The target is an aconitate hydratase from Lysinibacillus, and the sequence used here may be a single domain of it. The binding site combines helical surface with strands and a loop, and the binder is a 66-residue minibinder.

Target sequence: MLNPEQRRLFHKFLILEMAVQSLQRDVSVIENLKMSKVYLPILDKLLKDISHDYYDSKRLLAKEKIRLFKVEKIDEYFSDVQVATAGDDVVLRYANTALKTQVEKLLISHQNKNQALECELPRKS

Starting binder: MYEELARAILREPDEERAIAILQRFIRSQGFTMGYEHARAYVRGAKHYADKPSMFIDALKNFLEMQ

Folding the sequences together gives this model.
């Protein structure tokens, strides 16, 4: 069984893992584009920031003896996520669109933060 | 509460009205859900009309993520 704080931590971890995987795929795609030198530094920074949060959340879950066992996509609407705990295993059900939306929200939030920092830097010719 | 929501969505044949029902419920909980997100939930709920726990369990998890 997961208490409310453990459940929130696991939700955060899952979204971070999916974000890391998504960014890694995006880097692979963008490396092949003509404008890759423009976009790659932005994505690399975002990936580093998200990866830091991901490993932090993973360490916190490990302290609680909680780990992701398997993500099982049921169909286009829902997925079941199997979670190993110190006690009985738990199955959490997610809507696929909720996972996608939360990953997008996370990435947009970090991207806006990075763009604000770039605007503060001196412009050079 | 969730059972009543699921019944209201499933009884509503017009997709736009069902989406509005869901979005009103989400706002009543203090959050927002965008149109495309709500549309996908409604379609999932109707796909699983004979097993509303699919929609209900997933929606509970979404609200906990907020």
């Amino acid at each position: 069984m997961l208490n409310p704080e453990q459940r929130r931590l696991f939700h955060k971890f899952l979204i971070l893992e999916m974000a890391v995987q998504s960014l890694q795929r995006d880097v692979s795609v963008i490396e092949n584009l003509k404008m890759s030198k423009v976009y790659l530094p932005i994505l690399d920074k975002l990936l580093k920031d998200i990866s830091h949060d991901y490993y932090d959340s993973k360490r916190l879950l490990a302290k609680e003896k909680i780990r992701l066992f398997k993500v099982e996509k049921i169909d286009e609407y829902f997925s079941d996520v199997q979670v190993a705990t110190a006690g009985d295993d738990v199955v959490l059900r997610y809507a696929n669109t909720a996972l996608k939306t939360q990953v997008e929200k996370l990435l947009i939030s970090h991207q806006n933060k990075n763009q604000a920092l770039e605007c503060e830097l001196p412009r050079k010719s | 509460m969730y059972e009543e929501l699921a019944r209201a969505i499933l009884r509503e044949p017009d997709e736009e009205r069902a989406i509005a029902i869901l979005q009103r419920f989400i706002r009543s909980q203090g959050f927002t859900m965008g149109y495309e997100h709500a549309r996908a939930y409604v379609r999932g709920a109707k796909h699983y009309a004979d097993k509303p726990s699919m929609f209900i369990d997933a929606l509970k998890n979404f609200l906990e993520m907020q």

The starting binder meets the site mainly with its third and fourth helices. Helix 3 lies across target Tyr77 and the stretch from Ala95 to Thr101. Helix 4 runs from the target's strand residues Phe78 and Arg93 toward its helical Arg7 and His11, and binder Tyr48, in the connecting loop, hydrogen-bonds to target Asp75.

Every structure and outcome here comes from computational prediction, with nothing measured at the bench. Each mutant is made from the running best and compared with it, and mutations always refer to binder positions.

## Mutant 1: D57Y

D57Y, in helix 4, is expected to hurt. Both the aspartate and the tyrosine only graze target Arg93, so the ring adds little. Nearby, binder Ala58 loses contact with target Tyr94 and binder Asn61 with target His11, which suggests that the helix sits less snugly. The starting design remains the running best.

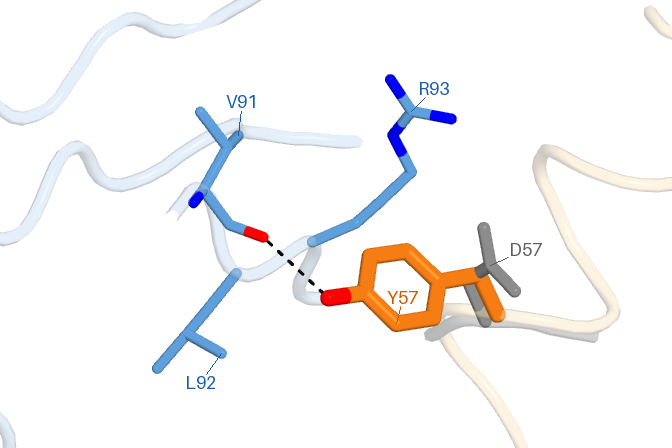
D57Y near target Val91, Leu92 and Arg93, with the old side chain in gray, the new one in orange and target residues in blue. Here and below, any dashes link polar atoms that lie close in one sampled model; the text follows the consensus of the predictions, so the two can differ.

## Mutant 2: A58M

With A58M, predicted affinity falls sharply. Binder Ala58, on helix 4, nestles among the target's strand residues Phe78, Arg93, Tyr94 and Ala95. With methionine there, the model cannot place the binder reliably, probably because a space that suits a methyl group cannot take a long side chain.

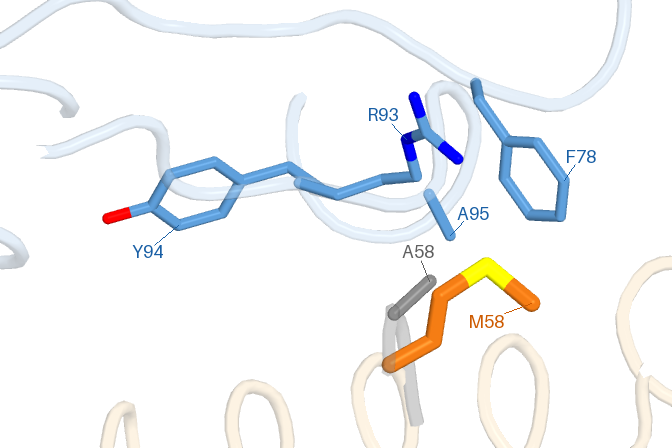
A58M with target Phe78, Arg93, Tyr94 and Ala95.

## Mutant 3: A58W

A58W comes out far behind in the prediction. Tryptophan puts a rigid double ring where alanine fits closely against the target's strands, and again no dependable complex emerges. Crowding is the likely cause for both large residues, and Ala58 stays.

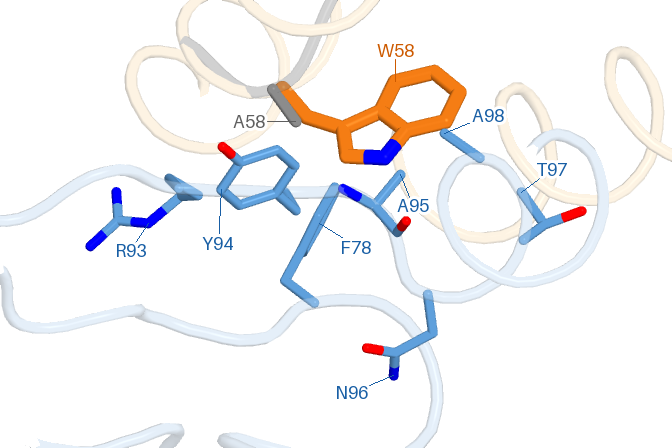
A58W laid onto the earlier design's pose, with target Phe78 and Arg93 through Ala98.

## Mutant 4: Y41M

Y41M, in helix 3, makes the design much more likely to bind, by the model. Tyrosine rests against target Ala95, Thr97 and Ala98, whereas methionine keeps only Ala95. Binder Met54 now reaches target Ile74, while binder His37 lets go of target Thr101, and binder Ala58 of target Tyr94 and Ala95.

The contacts alone do not explain so large a gain. A slimmer, flexible side chain may let the helices settle more comfortably. This mutant becomes the running best.

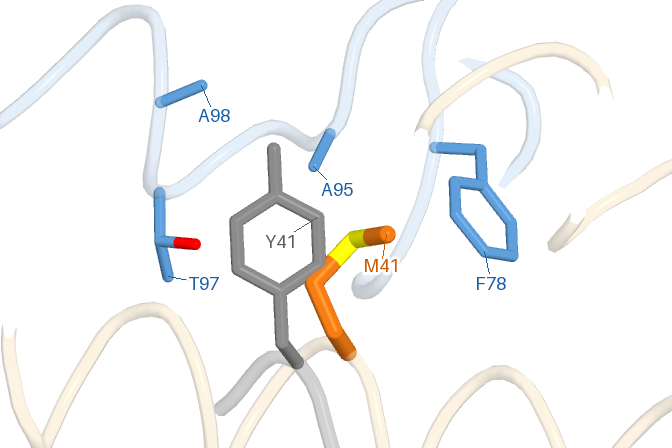
Y41M beside target Phe78, Ala95, Thr97 and Ala98.

## Mutant 5: M41L

M41L leaves predicted affinity about where it is. Leucine touches target Ala95 just as methionine does, so either medium-sized aliphatic side chain seems to serve against this small nonpolar patch. Met41 is retained.

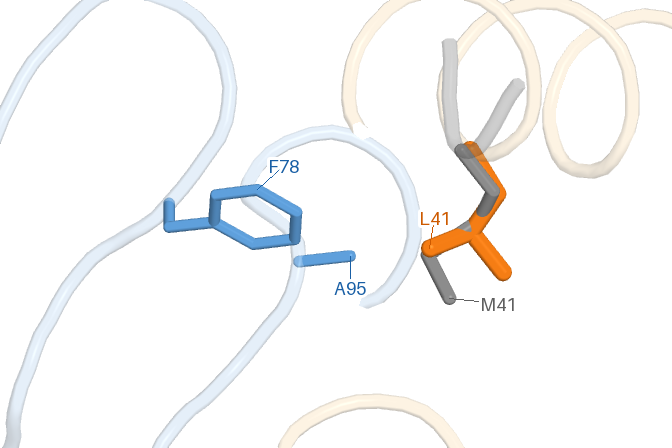
M41L with target Phe78 and Ala95.

## Mutant 6: A58S

A58S comes out level with the running best in the prediction. Serine keeps alanine's contacts with target Phe78 and Arg93 and adds Tyr94 and Ala95. Among the shifts elsewhere, binder Asp57 loses the salt bridge it makes to target Arg93 in the running best, and binder Lys51 brings its positive charge near that arginine. Gains and losses may cancel. Serine appears small enough for the position, but is not carried forward.

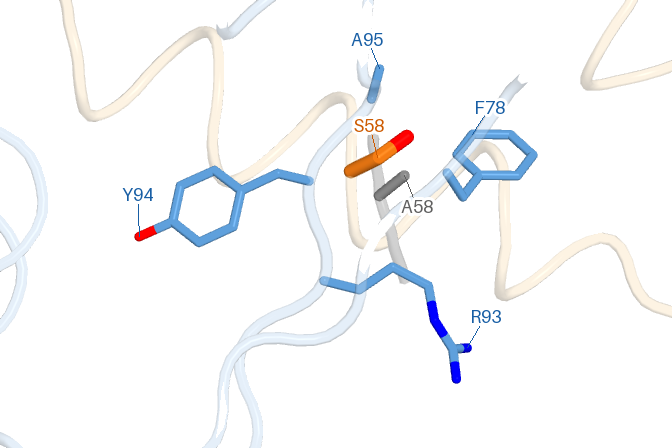
A58S among target Phe78, Arg93, Tyr94 and Ala95.

## Mutant 7: A45L

A45L, in helix 3, is expected neither to help nor to hurt. Neither residue makes a lasting contact with the target, so the extra hydrophobic surface presumably has nothing there to bury against. Ala45 stays.

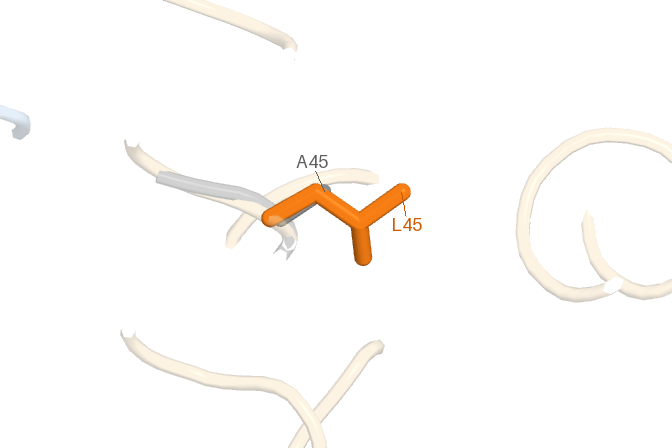
A45L, with no target residue close enough to be drawn.

## Mutant 8: M65H

With M65H, near the end of helix 4, the design is about as likely to bind as before, by the model. Methionine leans on target His11, and histidine keeps that contact while adding a hydrogen bond to it. Such a bond may do little more than replace one with water. The running best keeps Met65.

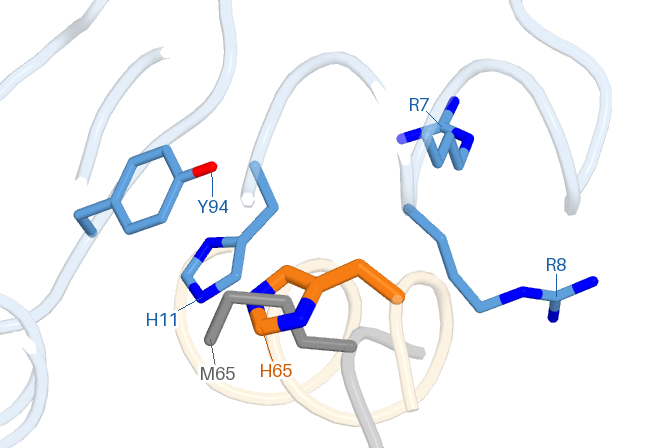
M65H near target Arg7, Arg8, His11 and Tyr94.

## Mutant 9: D57Y

D57Y, now in the design carrying Met41, lowers predicted affinity. In this background, binder Asp57 lies against target Arg93 and forms a salt bridge with it. Tyrosine preserves the touch but has no negative charge to pair with the arginine, a plausible cost here. The aspartate stays.

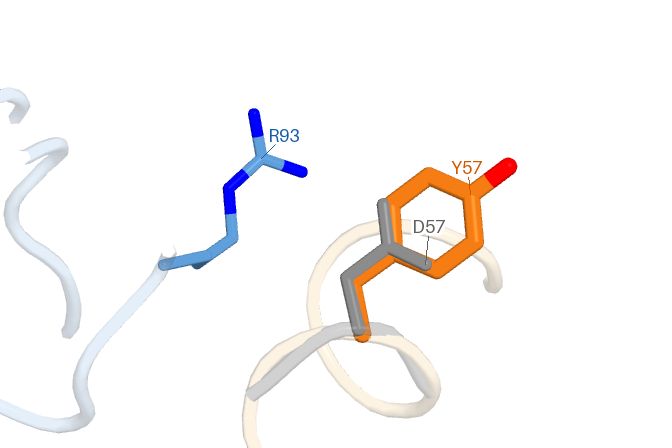
D57Y next to target Arg93.

## Mutant 10: H47Y

H47Y, at the end of helix 3, makes no real difference to the prediction. Histidine and tyrosine both rest on Tyr77 in the target's loop, and the larger ring finds no further partner. The mutation is not kept.

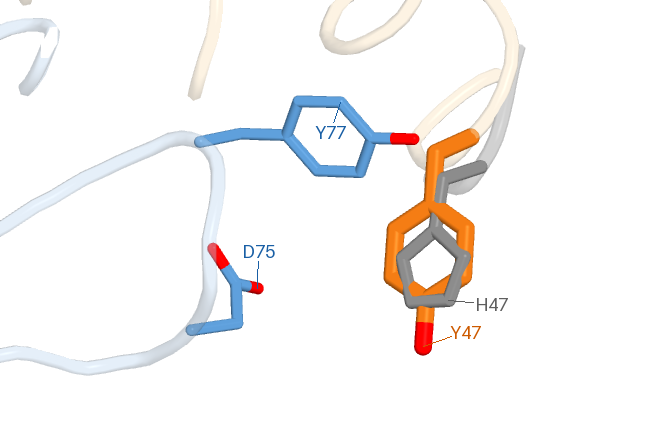
H47Y with target Asp75 and Tyr77.

## Mutant 11: H47K

Predicted affinity holds steady with H47K. Lysine still lies along target Tyr77 and adds salt bridges to target Asp75 and Glu76. Other contacts shift too: binder Met41 leaves target Ala95, for example, and binder Lys51 approaches the like-charged target Arg93. These changes may offset the new bridges, or charge pairs on a loop may simply be worth little in water. His47 is retained.

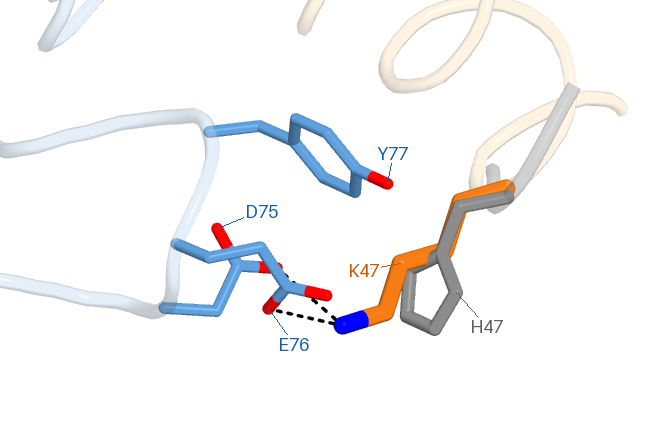
H47K beside target Asp75, Glu76 and Tyr77.

## Mutant 12: M65Q

M65Q roughly ties with the running best in the prediction and is set aside. Glutamine, similar to methionine in length, maintains the contact with target His11. Together with M65H, this suggests that position 65 need not be hydrophobic.

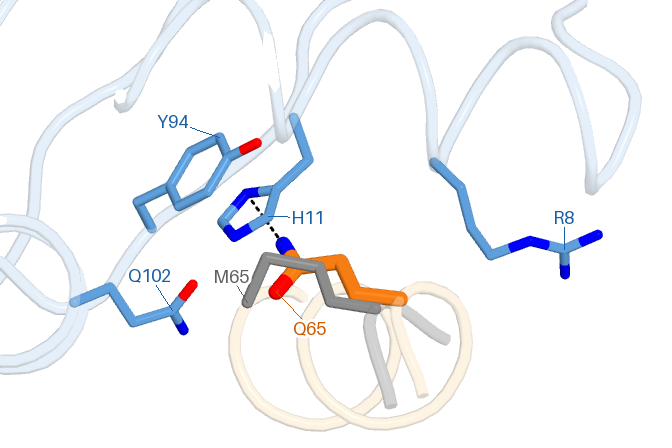
M65Q near target Arg8, His11, Tyr94 and Gln102.

## Mutant 13: G44N

G44N, in helix 3, is expected to hurt badly. Glycine only brushes target Tyr77 and Phe78, while asparagine presses against both, and binder Met41 loses its hold on target Ala95. The added side chain probably props the helix away from a surface it needs to approach closely.

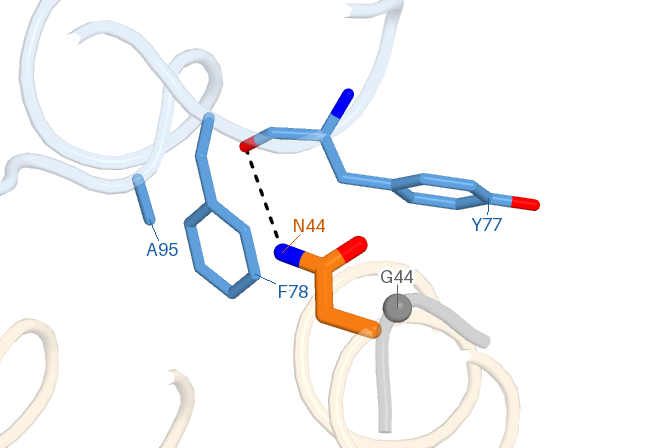
G44N with target Tyr77, Phe78 and Ala95.

## Mutant 14: G44V

The G44V mutant is far less likely to bind, by the model. In place of glycine's light contact with target Tyr77 and Phe78, there is no trustworthy bound arrangement at all. Since a polar and a nonpolar replacement both fare so poorly, size is the likelier problem. Gly44 stays.

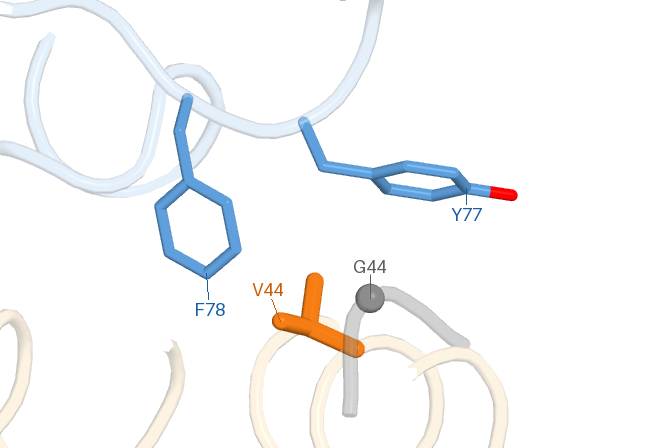
G44V beside target Tyr77 and Phe78.

## Mutant 15: D57R

Predicted affinity falls with D57R. The new arginine hydrogen-bonds to the backbone of target Val91, but it trades the salt bridge with target Arg93 for two positive charges side by side. That exchange seems to outweigh the hydrogen bond, and Asp57 is kept.

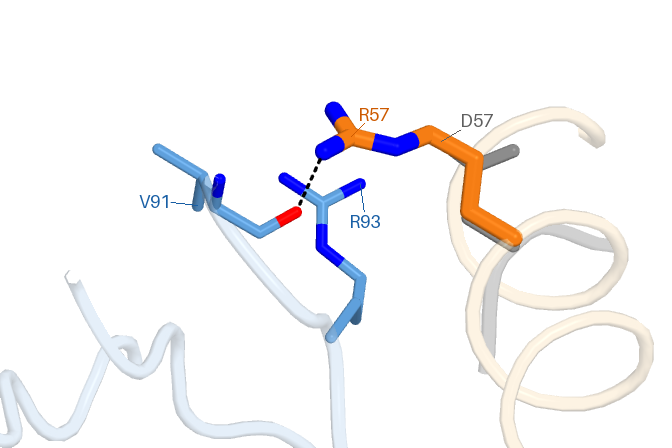
D57R with target Val91 and Arg93.

## Mutant 16: F55I

F55I, in helix 4, comes out behind in the prediction and is dropped. Both side chains have only marginal contact with target Phe78, though binder Ala58 loses touch with target Arg93. The effect may be indirect, with phenylalanine supporting the binder's own packing better than a β-branched isoleucine does.

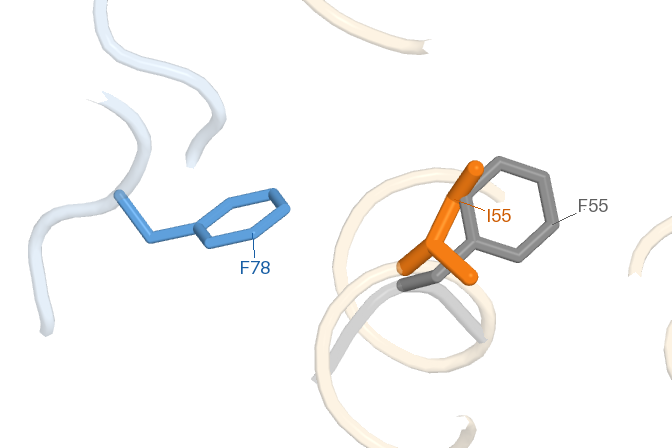
F55I near target Phe78.

## Mutant 17: H37D

H37D, in helix 3, is expected to help. Histidine sits against target Thr97 and Ala98, whereas aspartate stays against Thr97 and hydrogen-bonds to both Thr97 and Thr101. A carboxylate is a good acceptor for these two hydroxyls, one helical turn apart, which may account for the gain.

Binder Ala58 also regains target Ala95, and target His11 gains a contact from binder Asn61 and a hydrogen bond from binder Glu64. H37D joins Y41M in the running best.

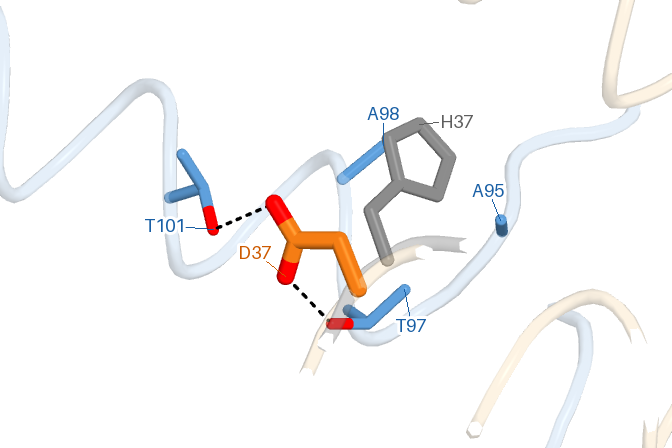
H37D with target Ala95, Thr97, Ala98 and Thr101.

## Mutant 18: N61T

With N61T, in helix 4, predicted affinity rises. Threonine retains asparagine's contacts with target His11 and Tyr94 and its hydrogen bond to the backbone of target Arg93, but gives up the one to target Arg7. Binder Met65 gains target Ala98, while binder Glu64 no longer lies against Arg7, although their salt bridge remains.

These contacts do not clearly explain the improvement; the compact threonine may simply fit the space better. The mutation is carried forward.

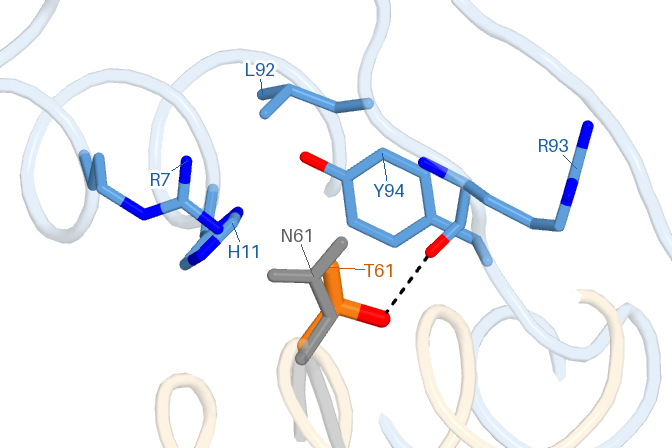
N61T among target Arg7, His11, Leu92, Arg93 and Tyr94.

## The resulting design

The best design overall carries H37D, Y41M and N61T. It comes out far ahead of the starting binder in the prediction, and its interface is modelled with confidence.

Final binder: MYEELARAILREPDEERAIAILQRFIRSQGFTMGYEDARAMVRGAKHYADKPSMFIDALKTFLEMQ

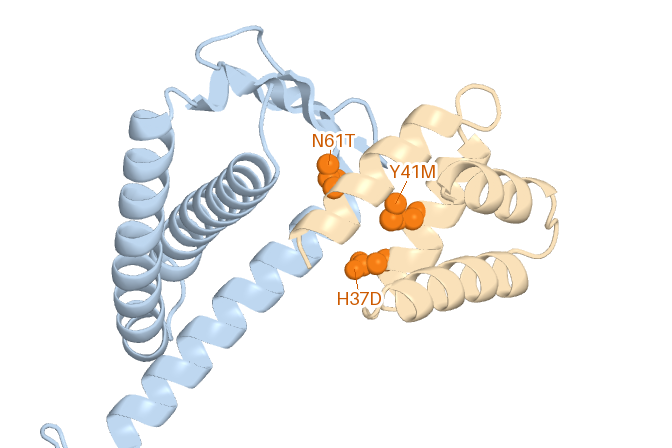
The whole final complex, with the target in pale blue, the binder in pale orange and the side chains changed by H37D, Y41M and N61T as orange spheres.

## What this target wants

Along binder helix 3, the predictions favor a hydrogen-bond acceptor such as aspartate at 37, facing target Thr97 and Thr101, and methionine or leucine at 41, against target Ala95. Along helix 4, they favor aspartate at 57 to pair with target Arg93, and threonine at 61 to meet target His11, Tyr94 and the Arg93 backbone. Where the binder passes close to target Phe78, they favor very small residues: glycine at 44, and alanine or serine at 58.

Binder Tyr48, Met54 and Glu64 also carry the modelled interface, reaching target Asp75, Phe78 and Arg7 respectively, but no mutant tests them. Binder positions 45, 47 and 65 tolerate the replacements tried, with no predicted benefit even from added salt bridges or a hydrogen bond.

The predictions argue against adding a side chain at binder position 44, bulk at 58, tyrosine at 41, tyrosine or arginine at 57, and isoleucine in place of Phe55. Overall, they appear to favor a close, uncrowded fit with well-placed polar partners over simply making more contacts.